Designing a minibinder against leucine-rich repeat-containing protein 20

The target, leucine-rich repeat-containing protein 20, has this sequence: MQRRMGEAVARVARRVNETVESQSDTLELNLEGNLLHCLPQELGSLLYLRTINLAHNKFQHFPEPLAAAPALESINLEGNEIAEVPTEALATMSSLRSLNLRANPVCPAVRLLVRPLVPFELLLSPEGNVPTA

The starting binder has 79 residues: KTVRVKIENDPDGQLVVLLAMPLASGVYPEEMLKIEDLKEMLEILKKVDPEFYEFIKEYVEENGVDPEKTKVEVEIDEN

The site includes a target helix bearing greasy Met5, Val9, Val12 and Val16 beside charged Arg4, Arg11 and Arg15. The binder's first and fourth helices lie against it, while its first strand meets a strand and loop around target Asn30 and Asn34. All structures and outcomes here are computational predictions, not measurements. Each design changes the incumbent, the best binder so far, and is compared with it.

The first design, Leu18Gln in the binder's first helix, is predicted to bind far worse. The leucine rests against target Met5 and Val9, and with glutamine no reliable binding arrangement emerges. A polar amide probably suits this greasy patch poorly.

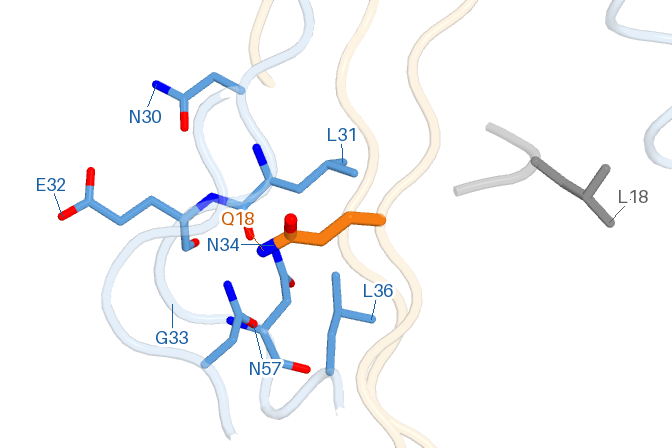
Leu18Gln, with the variant overlaid on the earlier pose near target Asn30 to Asn34, shows the old side chain in gray, the new in orange and target residues in blue. These views use one predicted model apiece and draw its polar contacts as dashes; only those that persist from model to model count as bonds in the text.

Ile7Met, in the first strand, is predicted to bind better. Isoleucine only grazes target Asn34, whereas methionine hydrogen-bonds to it through the backbone. Binder Val16 and Ala20 also reach target Leu31, and binder Met21 reaches target Val9. The unbranched side chain may let the whole region settle closer. This design becomes the incumbent.

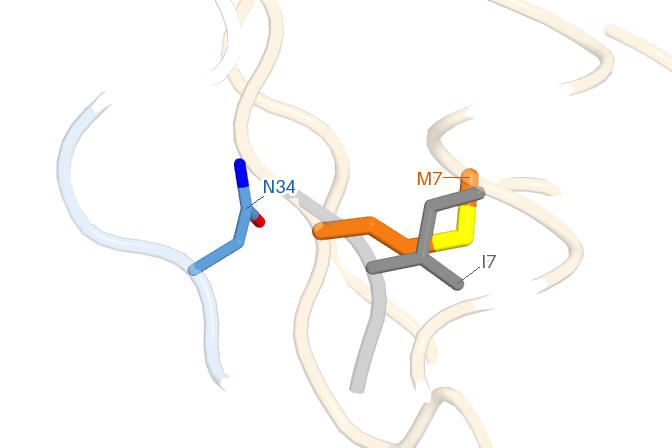
Ile7Met is shown with target Asn34.

Glu62Thr, in the fourth helix, leaves predicted binding about the same. The incumbent's glutamate has no lasting target contact. Threonine touches target Met1, but this contact at the chain's tip seems to add little, and the incumbent stays.

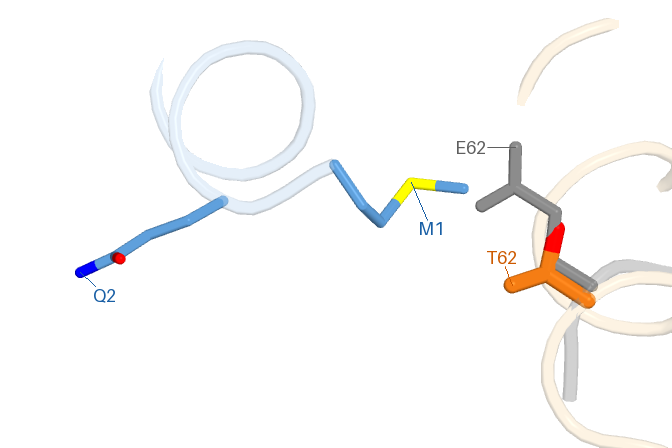
Glu62Thr is shown with target Met1 and Gln2.

With Lys6Leu, in the first strand, the binder is predicted to bind far worse. Lysine lies against target Gly33 and Asn34, while leucine keeps no stable contact. The binder shifts position, and its Val16 and Ala20 leave target Leu31. The penalty may reflect that shift more than leucine itself.

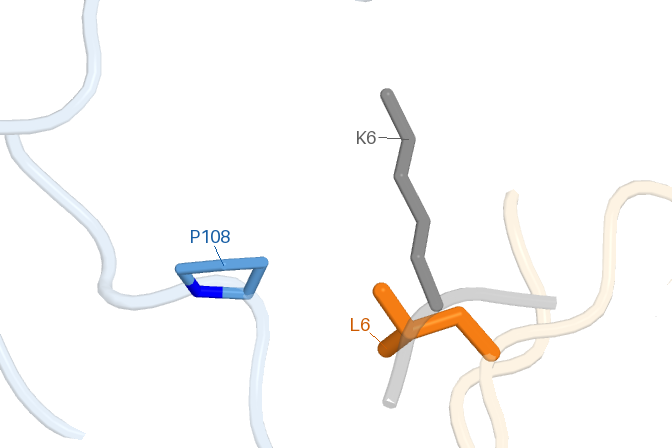
Lys6Leu is shown near target Pro108, with the old binder overlaid on the new pose.

Asp49Glu, in a binder loop, is predicted to bind worse. Both acids form a salt bridge with target Arg15, but binder Ala20, Met21 and Val27 each lose a contact. Perhaps accommodating the longer acid disturbs the surrounding fit.

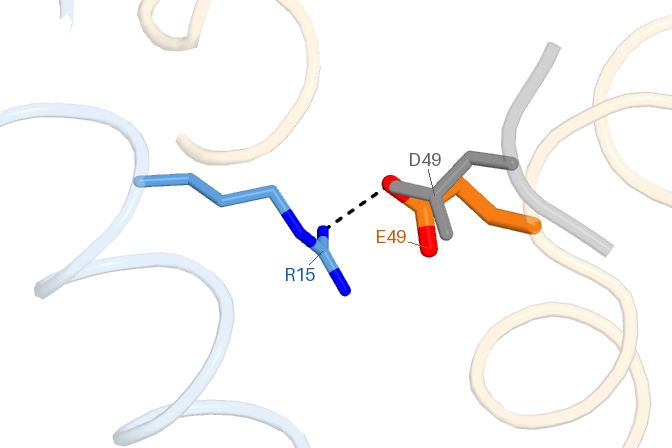
Asp49Glu is shown with target Arg15.

Predicted binding is essentially unchanged by Glu51Met, in the fourth helix. Glutamate both leans on target Arg11 and pairs with its charge, while methionine only leans on it. The salt bridge appears dispensable, though removing it earns nothing, so glutamate stays.

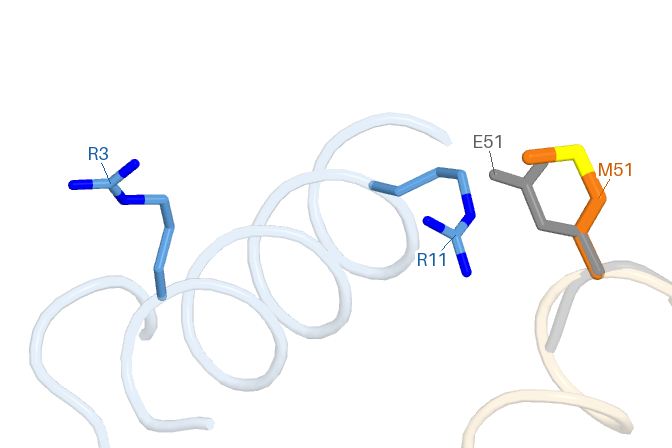
Glu51Met is shown with target Arg3 and Arg11.

Val27Lys, in the loop after the first helix, is predicted to bind about as well as the incumbent. Valine touches target Arg15, Val16 and Thr19, whereas lysine just brushes Thr19. New backbone hydrogen bonds from binder Lys1 to the target may offset the loss. The change is not kept.

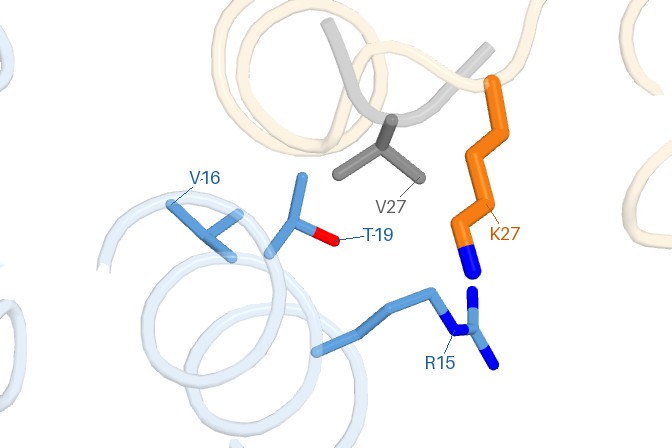
Val27Lys is shown with target Arg15, Val16 and Thr19.

Tyr59Met, in the fourth helix, is predicted to bind far worse. Either side chain touches target Met5, but the binder's first helix loses contacts with target Leu29 and Leu31, even as its first strand gains backbone hydrogen bonds. The rigid ring may help hold the binder's parts in register.

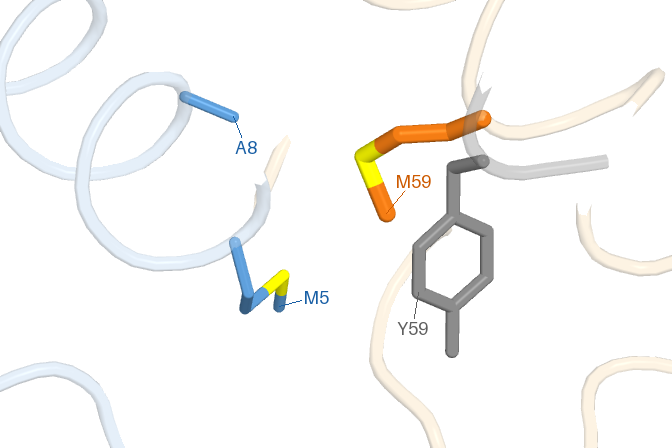
Tyr59Met is shown with target Met5 and Ala8.

The design carrying Val16Arg, in the first helix, is predicted to bind far worse. The binder's valine nestles among target Leu31, Asn34 and Leu36, and with arginine the complex has no trustworthy placement. A long, charged side chain likely cannot fit between those leucines.

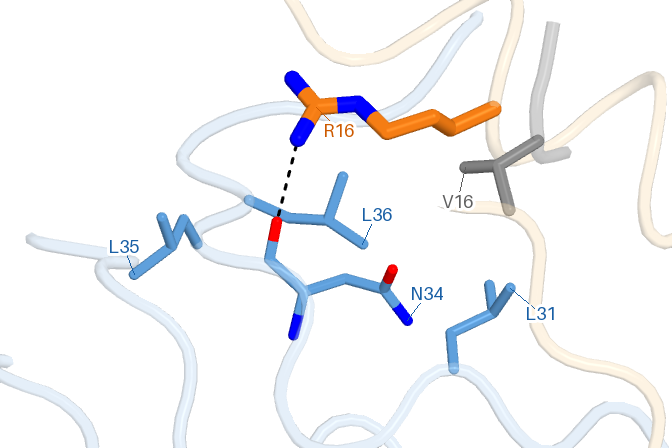
Val16Arg is shown with target Leu31, Asn34, Leu35 and Leu36.

Ala24Ser, further along that helix, is predicted to bind far worse. Alanine only skims target Leu27, Glu28 and Leu29, yet serine leaves the docking uncertain. Such light contacts do not explain the loss, although a hydroxyl could be costly in a tight, greasy space.

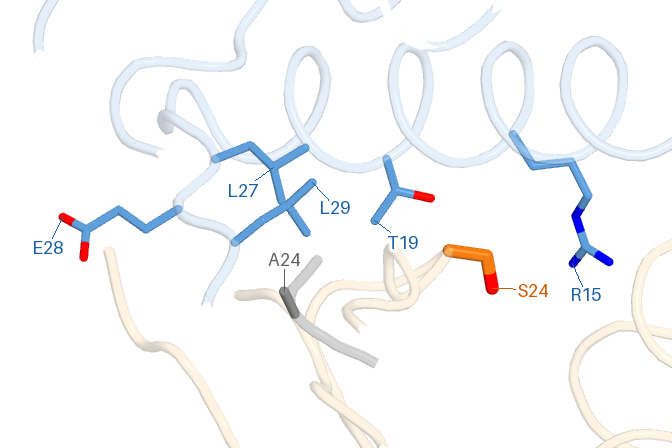
Ala24Ser, with the variant overlaid on the earlier pose, is shown near target Leu27, Glu28 and Leu29.

Ser25Ala, also in the first helix, is predicted to bind better. Both residues sit against target Val16, and no new contact accounts for the gain. Alanine favors helices and spares a hydroxyl from facing a hydrophobic side chain, either of which could help. The incumbent now carries Ile7Met and Ser25Ala.

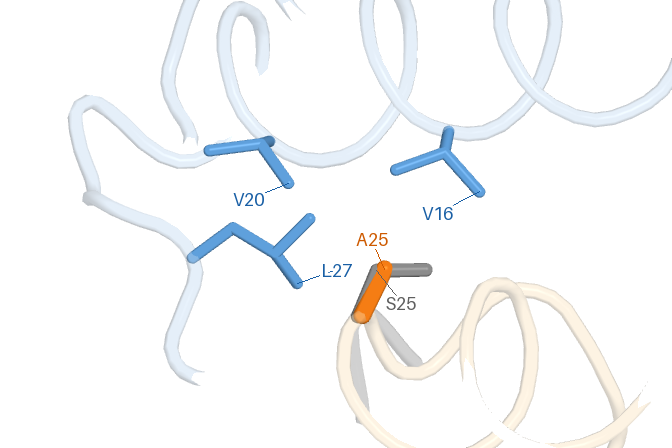
Ser25Ala is shown with target Val16, Val20 and Leu27.

Arg4Asn, in the binder's first strand, is predicted to bind worse. Arginine lies along target Asn30, and asparagine keeps that contact while adding hydrogen bonds to its side chain and backbone. However, binder Lys6 leaves target Gly33 and Asn34. The local bonds may come at the expense of the rest of the strand.

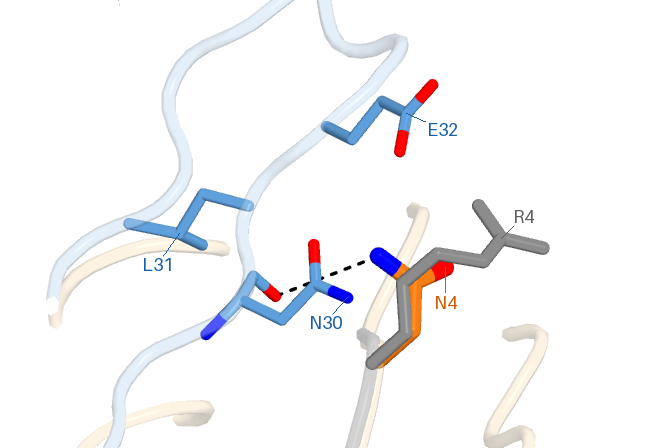
Arg4Asn is shown with target Asn30, Leu31 and Glu32.

For Val27Ala, the prediction is far worse binding. Alanine still touches target Arg15 and Thr19, even adding a backbone hydrogen bond to Arg15, but loses target Val16. Since lysine also lost that contact and was tolerated in the earlier incumbent, the contacts alone do not explain this. A methyl group may simply be too small.

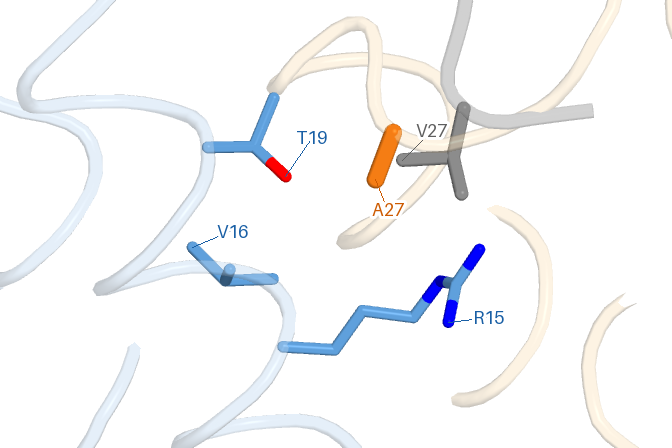
Val27Ala is shown with target Arg15, Val16 and Thr19.

Val60Ala, in the fourth helix, makes no real difference to predicted binding. Neither residue holds a contact with the target, which fits a position outside the interface. Valine stays.

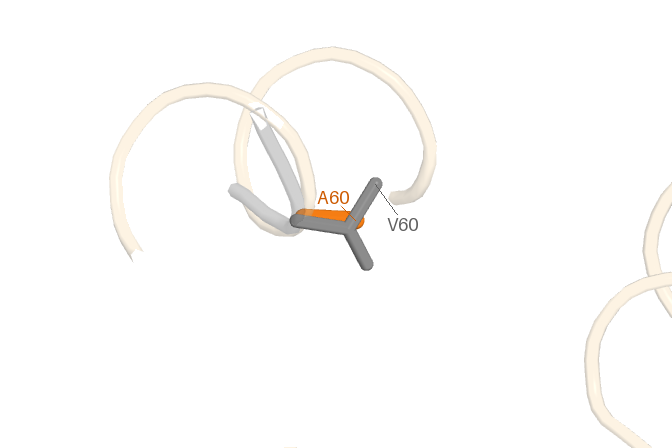
Val60Ala is shown with no target residue close enough to draw.

Lys6Leu, now made alongside Ala25, is predicted to bind about the same and is not adopted. This time leucine preserves lysine's contacts with target Gly33 and Asn34. The lysine's charge therefore seems inessential, and a change's outcome can depend on the design that receives it.

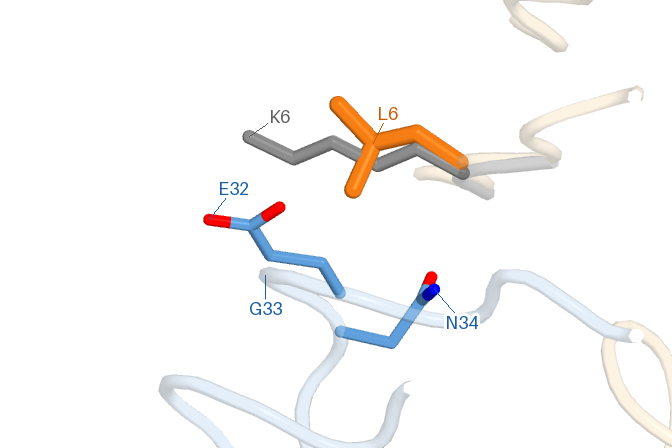
Lys6Leu is shown with target Glu32, Gly33 and Asn34.

Phe55Met, in the fourth helix, leaves predicted binding level. Phenylalanine covers target Arg4, Met5 and Ala8, while methionine touches Ala8 and Arg11. A flexible hydrophobic side chain apparently finds comparable surface along the helix. The incumbent stands.

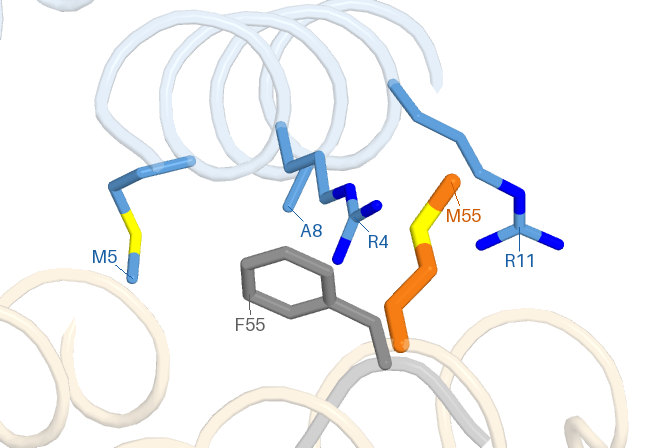
Phe55Met is shown with target Arg4, Met5, Ala8 and Arg11.

With Arg4Tyr the binder is predicted to bind worse. Tyrosine keeps target Asn30 and adds Glu32, but binder Lys6 loses target Gly33, as it did with asparagine here. Both replacements also remove a positive charge near acidic target Glu32, which might matter, though the arginine shows no salt bridge.

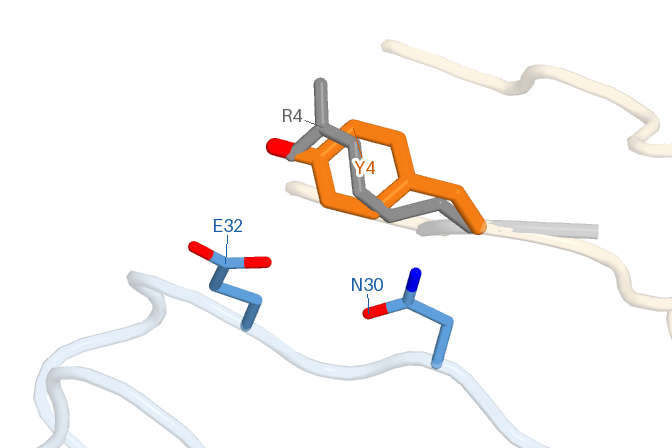
Arg4Tyr is shown with target Asn30 and Glu32.

Glu51Tyr is predicted to bind neither better nor worse, and is not kept. Like methionine, tyrosine gives up the salt bridge to target Arg11 but still rests against it. Contact with the arginine seems to serve without an opposite charge.

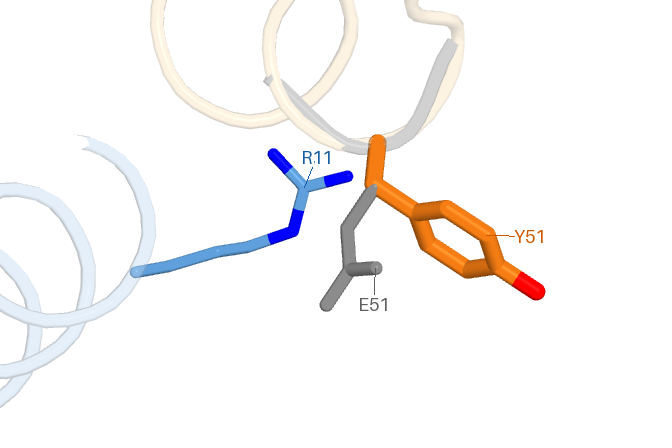
Glu51Tyr is shown with target Arg11.

The best design overall combines Ile7Met and Ser25Ala. It is predicted to bind far better than the start, with a confidently modelled interface.

Its sequence is: KTVRVKMENDPDGQLVVLLAMPLAAGVYPEEMLKIEDLKEMLEILKKVDPEFYEFIKEYVEENGVDPEKTKVEVEIDEN

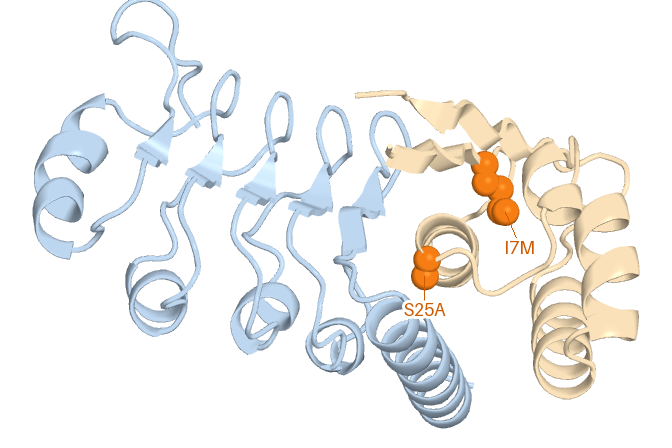
The final complex shows the target in pale blue, the binder in pale orange and the side chains that differ from the start as orange spheres.

The predictions favor a hydrophobic first helix on the binder: Val16 between target Leu31 and Leu36, Leu18 against target Met5 and Val9, and small alanines at 24 and 25. Met21 and Phe52 also cover the target helix, though neither was varied. Avoid the polar or charged alternatives at binder positions 16, 18, 24 and 25.

Around that core, the predictions favor binder Met7, with its backbone bonded to target Asn34, Arg4 along target Asn30, the short acid Asp49 facing target Arg15, and the Tyr59 ring on target Met5. Position 27 appears to need more than alanine. Positions 51, 55, 60 and 62 tolerate the changes tried, while leucine at 6 depends on context. Avoid chasing an extra local hydrogen bond or contact when it loosens the neighboring fit.